The target was a Nudix hydrolase domain-containing protein from the Terrabacteria group.

Target sequence: MDAYIRVGIGVLILQNGRLLLGHRVCNAADTGGIYEPDSWCLPGGKQEYGETILEDAVRETKEETNLDIKDLQVYCAVDDLQPGKHYVTIQVIARACSGTLCVMEPEKQDVWKWFPVDQLPKNIYTPSKKFIDAYLRTQKQDYLQEVRRKETL

Starting binder sequence: SSGFSEEFQEKLKETTDAANVFANLLNSRPAAQIEKETGKTPSELSEFANSLSFARGIAREAKENGEPVPGKDLINEKIREVQARVAELEAQ

Folding the sequences together gives this model.
């Protein structure tokens, strides 16, 4: 069996001070197994052949959450290397979303919830946590820079 | 230093209340109505809410570390901005 590299995406949706996370189902053998069950993750999934990164982000978000996202920005790419798994994960920020939030794929995530960005759950799926931590660190740096500018006036 | 602790607690509560009220109002109204009543796009209003939520997190971290809240005047400015938007939305 040939080893191959896959491209995945994660989508950070921040709206009205809240971040969207889905609860990854517990040990549900009938779903073919998932990495890190019983944790919270960002919307996302595998890129399909012929799809751009941003098209992937829109499609996966719609398929998992029923939300329509707009104003997208590619933030970074990270490697996700585990035994039997090699992904390059593209991290995308969505600055606008609309629609009615629904659990569309209950065999993967059994609830989607908006968390205050400063009161996130502790058990976050590793690729999602890496992205969120990097993003929040940047936002904190931007805030402190703004403070310094105002103090020099 | 005890003054910092009391000030942190009050600021954190005020920031939390403002952020929660604002988020609930933004999520409960049609985008066109919000824009009409406030003169701001939903994206602009979400940015205010996001900014306040980041500031709330920084204030919480400072309290946990027993440190002064960085940018207290900036936090107050963000709270006033959010409260003004809430007042506009509640007045219809």
């Amino acid at each position: 069996m040939d080893a191959y590299i896959r491209v995945g995406i994660g989508v950070l949706i921040l709206q009205n001070g809240r971040l969207l996370l889905g609860h990854r189902v517990c040990n549900a053998a009938d779903t073919g197994g998932i990495y890190e069950p019983d944790s919270w993750c960002l919307p996302g999934g595998k890129q399909e052949y012929g799809e751009t990164i941003l098209e992937d982000a829109v499609r996966e978000t719609k398929e998992e959450t029923n939300l329509d996202i707009k104003d997208l920005q590619v933030y970074c790419a990270v490697d996700d290397l585990q035994p039997g798994k090699h992904y390059v994960t593209i991290q995308v920020i969505a600055r606008a979303c609309s629609g009615t939030l629904c659990v569309m794929e209950p065999e993967k995530q059994d609830v989607w919830k908006w968390f205050p960005v400063d009161q996130l759950p502790k058990n976050i799926y590793t690729p999602s946590k890496k992205f969120i931590d990097a993003y929040l660190r940047t936002q904190k740096q931007d805030y402190l820079q703004e403070v310094r500018r105002k103090e020099t006036l | 230093s005890s003054g910092f602790s009391e000030e942190f607690q009050e600021k954190l509560k005020e920031t939390t209340d403002a952020a929660n009220v604002f988020a609930n109002l933004l999520n409960s109204r049609p985008a066109a109505q919000i824009e009409k009543e406030t003169g701001k796009t939903p994206s602009e209003l979400s940015e205010f809410a996001n900014s306040l939520s980041f500031a709330r997190g920084i204030a919480r971290e400072a309290k946990e570390n027993g440190e002064p809240v960085p940018g207290k005047d900036l936090i107050n400015e963000k709270i006033r901005e959010v409260q003004a938007r809430v007042a506009e939305l509640e007045a219809q």

All structures and effects on binding here were a prediction model's estimates, presumably reasonable but never measured.

The first variant put lysine in place of the binder's Arg56, which formed a salt bridge with target Asp118, and isoleucine in place of Val86, which had no steady target contact. Predicted affinity improved on the starting design. Lysine kept the bridge and isoleucine stayed off the target, so the contacts did not explain the gain. This variant became the template, the design on which further swaps were made.

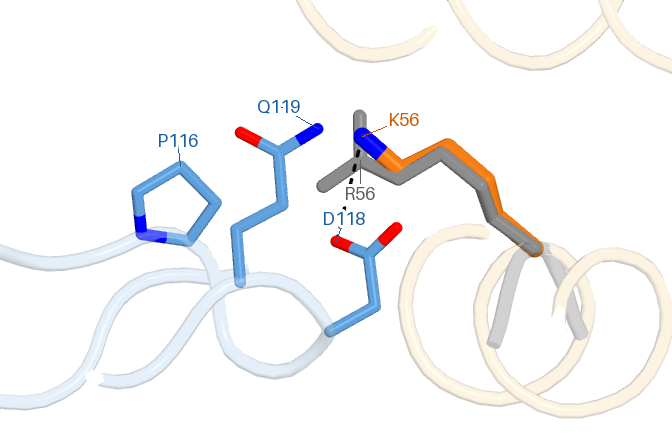
Lysine in place of Arg56 near target Asp118, with the old side chain gray, the new one orange and target residues blue. Dashes in these pictures mark polar contacts in a single prediction; the text counts only contacts that most of the models share.

Next came tyrosine in place of Phe54, alanine in place of Arg60 and arginine in place of Asp73. Phe54 had rested against target Leu14, Val117, Tyr135, Leu136 and Gln139, Arg60 had paired with target Asp118, and Asp73 had no regular partner. The predicted consequence for complex formation was a large loss, with no reliable binding arrangement. A hydroxyl in a mostly nonpolar patch, or the missing salt bridge, may have been responsible.

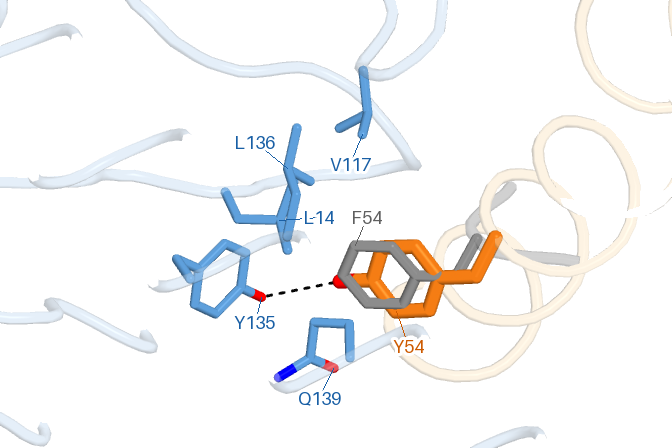
Tyrosine in place of Phe54, beside target Leu14, Val117 and Leu136.

Another variant combined phenylalanine in place of Leu26, alanine in place of Leu74 and serine in place of Glu77. On the target, Leu26 had touched Asn16, Leu74 had covered Tyr143, Glu146, Val147 and Lys150, and Glu77 had paired with Lys150. Predicted affinity went sharply down, and the binder could not be confidently placed. The shorter side chains plausibly gave up both packing and charge pairing along the target helix.

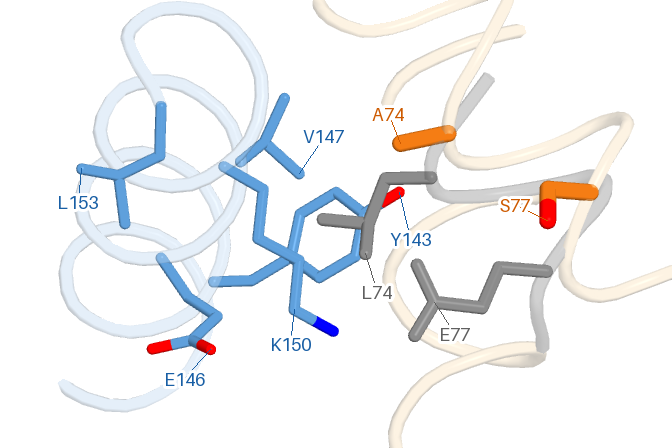
Alanine in place of Leu74 and serine in place of Glu77, near target Val147 and Lys150.

Valine in place of Phe54, at the patch around target Leu14 and Leu136, came with leucine in place of Val82, outside the interface. Modelled affinity improved on the template, and both swaps were kept. Val54 touched only target Gln139, while binder Ser53 gained hydrogen bonds to the backbone of target Gly17 and Val117. The smaller side chain may have let its helix settle closer, although neither swap was tested alone.

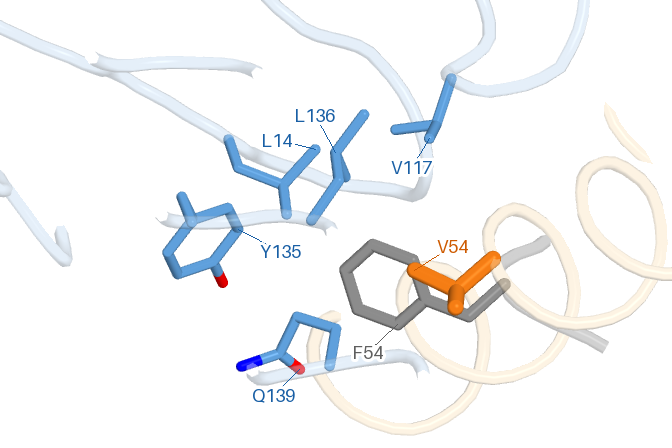
Valine in place of Phe54, with target Leu14, Leu136 and Gln139.

Valine in place of Phe22, which lacked a steady contact, accompanied phenylalanine in place of Asn50, which touched target Leu14 and hydrogen-bonded to the backbone of target Gly17. Complex formation suffered a large predicted loss. No dependable complex emerged, perhaps because a phenyl ring needed more room and could not supply that hydrogen bond.

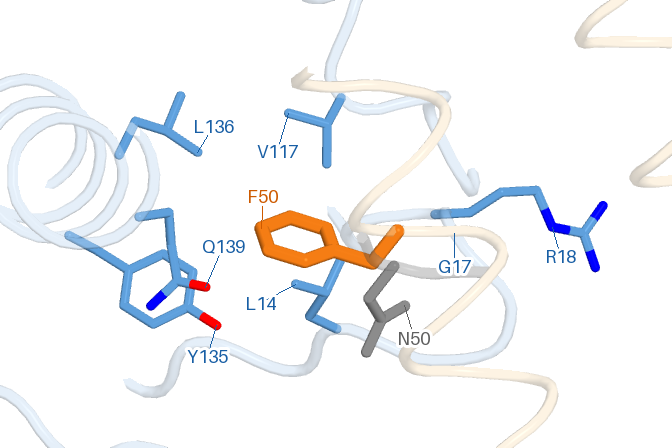
Phenylalanine in place of Asn50, overlaid on the earlier pose near target Leu14 and Gly17.

The next swaps were threonine in place of Asn24, tyrosine in place of Leu74 and phenylalanine in place of Glu77. Asn24 had grazed target Arg18, Leu74 had lain against target Tyr143, Glu146 and Lys150, and Glu77 had bridged to that lysine. Computed affinity went far down, leaving the binder's position uncertain. Two aromatic rings may have crowded the target helix while sacrificing a charge pair.

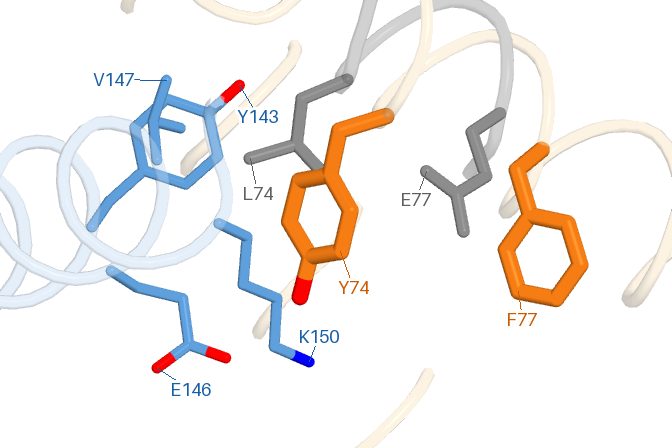
Tyrosine in place of Leu74 and phenylalanine in place of Glu77, near target Tyr143 and Lys150.

Threonine in place of Leu26, a neighbor of target Asn16, was paired with tyrosine in place of Ile58, which sat against target Lys140 and Tyr143. Predicted affinity declined steeply from the template. Tyr58 additionally reached target Leu144, but Thr26 only brushed target Asn16, and binder Ser46 lost a hydrogen bond to that asparagine. The extra contact apparently did not offset a looser hold on the loop.

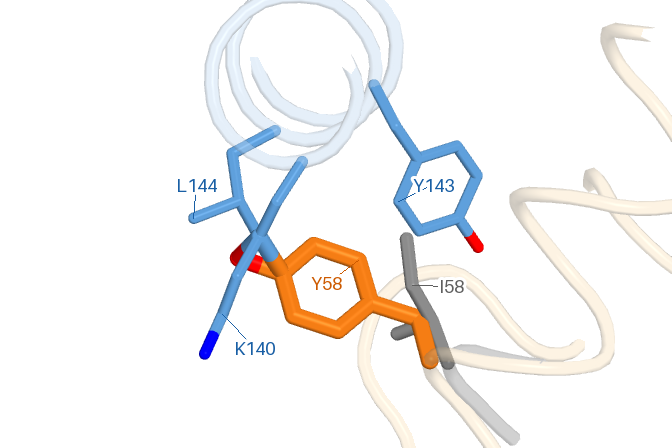
Tyrosine in place of Ile58, with target Lys140, Tyr143 and Leu144.

A further variant carried serine in place of Ala49, alanine in place of Val54 and tyrosine in place of Leu74. The old residues had met target Asn16, Gln139 and the helix around Glu146, respectively. The modelled result was a large loss in complex formation, without a trustworthy structure. Tyrosine at binder position 74 was again a suspect, though never isolated.

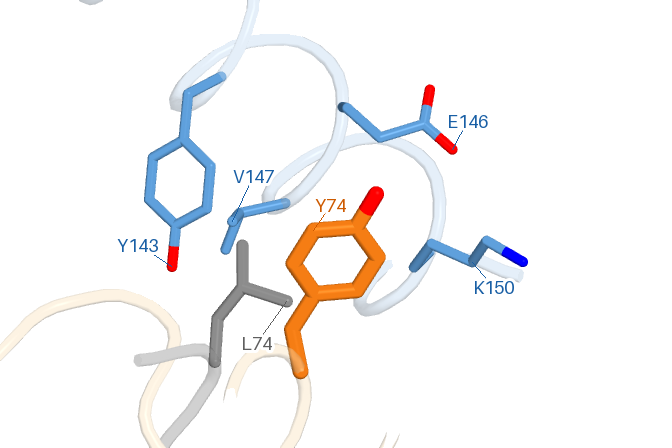
Tyrosine in place of Leu74, facing target Tyr143, Glu146 and Lys150.

Methionine in place of Leu26, beside target Asn16, came with lysine in place of Arg60, now hydrogen-bonded to the backbone of target Asp118. Predicted affinity stayed about flat, and the template was unchanged. Both new residues kept those contacts, probably owing to their similar chemistry, although binder Asn27 and Ser46 lost hydrogen bonds to target Asn16.

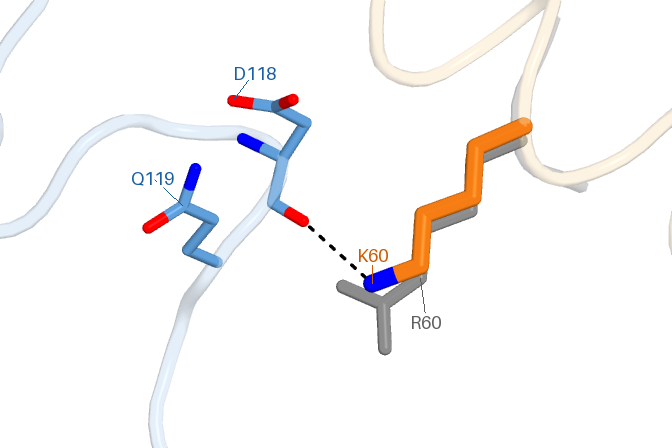
Lysine in place of Arg60, near target Asp118 and Gln119.

Leucine in place of Ser53 was joined by lysine in place of Arg60 and valine in place of Ile75. Ser53 had bonded to the target backbone at Gly17 and Val117, and Arg60 at Asp118, while Ile75 had skimmed target Tyr143. Expected affinity fell far below the template's, and no convincing placement was found. Since Lys60 had been tolerated, suspicion fell mainly on leucine, bulky and lacking serine's hydroxyl.

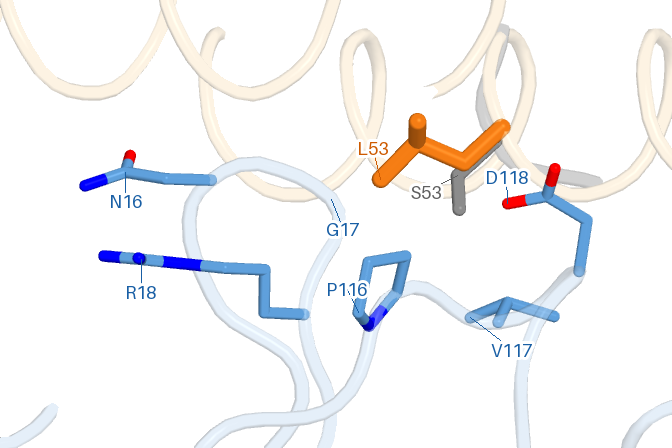
Leucine in place of Ser53, overlaid on the earlier pose near target Gly17 and Val117.

Then came histidine in place of Leu26, tryptophan in place of Ala55 and aspartate in place of Glu61, whose respective target partners had been Asn16, Tyr143 and Lys140. A large loss in complex formation was predicted, with the binding geometry unresolved. Tryptophan may have crowded the tyrosine, or the shorter aspartate may have missed glutamate's salt bridge.

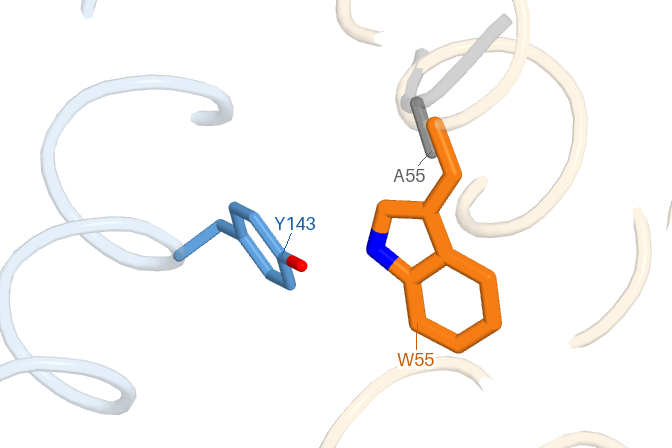
Tryptophan in place of Ala55, beside target Tyr143.

Leucine in place of Ala23, which touched target Arg18, accompanied alanine in place of Ser53, the link to target Gly17 and Val117. Modelled affinity went steeply down. Leu23 reached target Asn16 as well as Arg18, but Ala53 made only faint contact and lost serine's hydrogen bonds. This suggested that small size alone was insufficient at position 53.

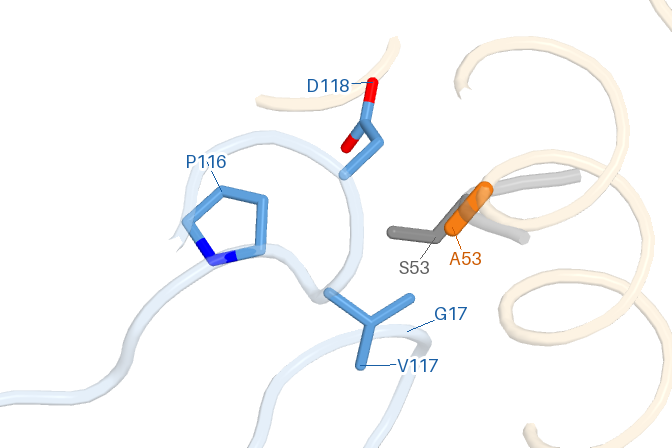
Alanine in place of Ser53, with target Gly17, Val117 and Asp118.

Another variant had glycine in place of Asn27, valine in place of Ser53 and methionine in place of Leu74. Asn27 had hydrogen-bonded to target Asn16, Ser53 had linked the two target loops, and Leu74 had leaned on the target helix. Predicted affinity showed a large decline from the template. Met74 added target Val147, but Gly27 lost contact and Val53 packed without hydrogen bonding. The lost polar bonds probably outweighed the added packing.

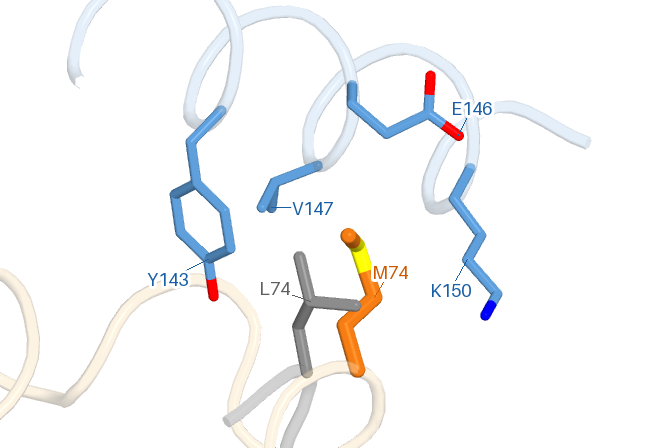
Methionine in place of Leu74, near target Tyr143, Val147 and Lys150.

Serine in place of Thr15, leucine in place of Ala19 and glutamine in place of Glu88 changed binder residues that had no steady target contact. The predicted consequence for complex formation was a gain, and all three entered the template. Only Leu19 made a new contact, with target Gly17. It plausibly covered backbone left exposed by glycine, though the credit could not be assigned to it alone.

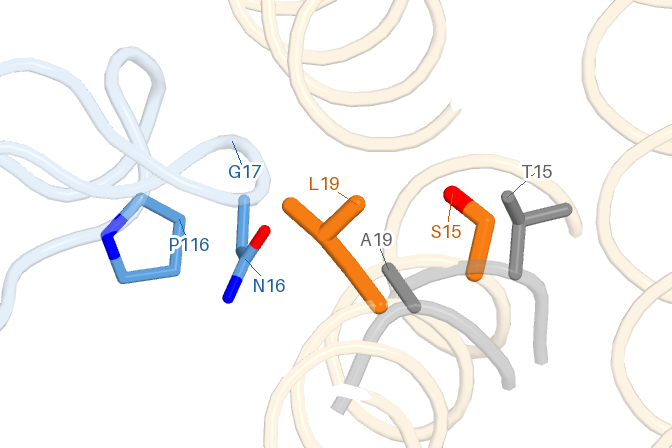
Leucine in place of Ala19 and serine in place of Thr15, near target Gly17 and Pro116.

Aspartate in place of Asn50 came with arginine in place of Lys56. Asn50 had bonded to the backbone of target Leu14, Asn16 and Gly17, and Lys56 had paired with target Asp118. Computed affinity went sharply down. Arginine kept the salt bridge, but Asp50 bonded only to target Gly17. The loop likely needed asparagine's amide, which could donate hydrogen bonds as well as accept them.

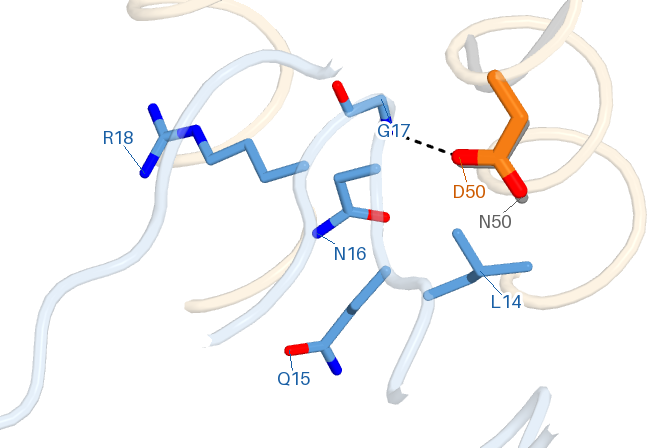
Aspartate in place of Asn50, beside target Leu14, Asn16 and Gly17.

Glutamine in place of Leu19, glutamine in place of Asn27 and valine in place of Ile75 altered residues that met target Gly17, Asn16 and, faintly, Tyr143. Predicted affinity declined from the template. Gln19 lost contact, Gln27 bonded to target Arg18 instead, and Val75 remained marginal. Binder Asn50, Ser53 and Arg60 also lost bonds to the target backbone, suggesting a poorer fit against both loops.

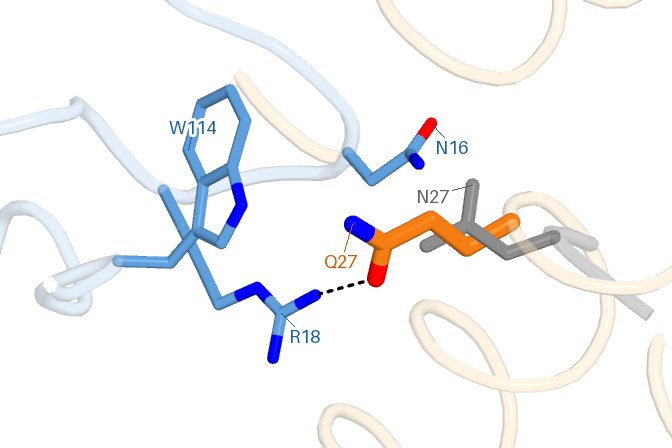
Glutamine in place of Asn27, with target Asn16, Arg18 and Trp114.

Threonine in place of Asn50, which held the target backbone around Gly17, was combined with glutamate in place of Ile58, which lay against target Lys140 and Tyr143. The prediction was a large loss in complex formation, with no credible docked structure. Threonine may have been too short for the loop, and glutamate too polar to replace isoleucine's packing.

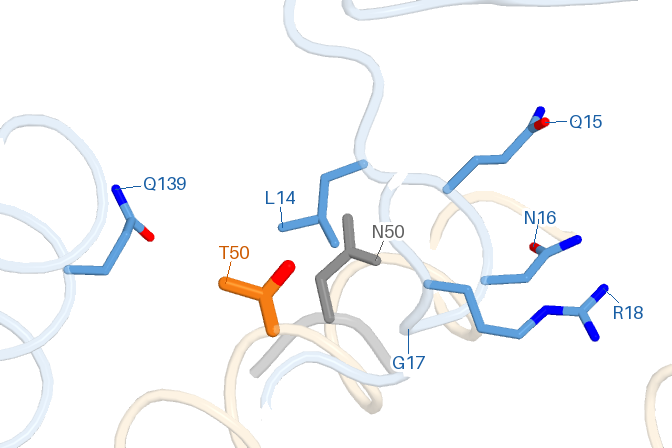
Threonine in place of Asn50, overlaid on the earlier pose near target Leu14, Asn16 and Gly17.

Glutamine in place of Ser53, between target Gly17 and Val117, came with arginine in place of Lys56, the partner of target Asp118. Expected affinity went far down. Gln53 touched target Gly17 without serine's hydrogen bonds, and Arg56 scarcely reached the aspartate. Because arginine had formed that bridge before, the longer glutamine probably pushed the surfaces apart.

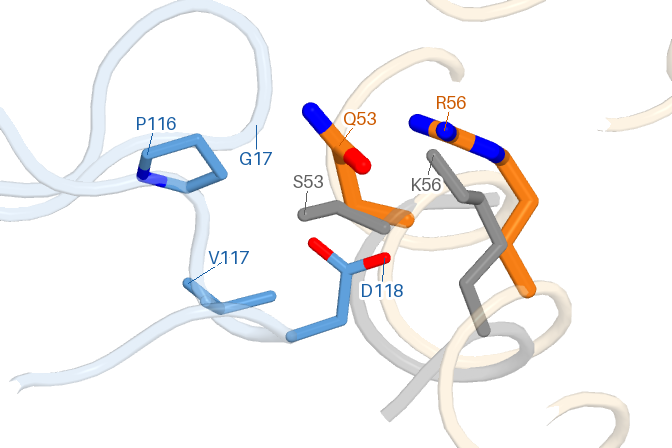
Glutamine in place of Ser53 and arginine in place of Lys56, near target Gly17, Val117 and Asp118.

The best design overall carried Ser15, Leu19, Val54, Lys56, Leu82, Ile86 and Gln88, and was predicted to bind far better than the start.

Final binder sequence: SSGFSEEFQEKLKESTDALNVFANLLNSRPAAQIEKETGKTPSELSEFANSLSVAKGIAREAKENGEPVPGKDLINEKIRELQARIAQLEAQ

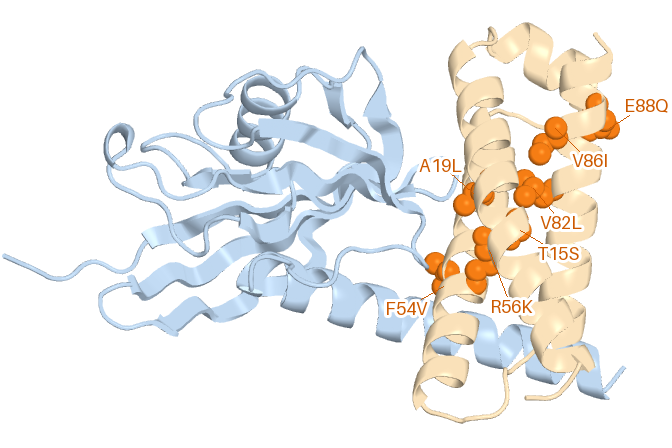
The final complex, with the target pale blue, the binder pale orange and side chains differing from the start as orange spheres.

The predictions favored precise polar contacts with the target loops around Gly17 and Val117. On the binder, that meant asparagine at 50 and serine at 53, since every variant replacing either fared far worse, albeit always alongside other swaps. Binder Asn27 and Ser46 added hydrogen bonds to target Asn16, with nonpolar residues at 19 and 26 packing nearby.

Along the target helix from Gln139 to Lys150, the predictions favored modest aliphatic side chains: binder Val54, Ala55, Ile58 and Leu74. They also favored complementary charges, with binder Lys56 and a basic residue at 60 facing target Asp118, and binder Glu61 and Glu77 facing target Lys140 and Lys150. They argued against new aromatic bulk along that helix, removing its salt bridges, and trading hydrogen bonds to the target backbone for extra packing.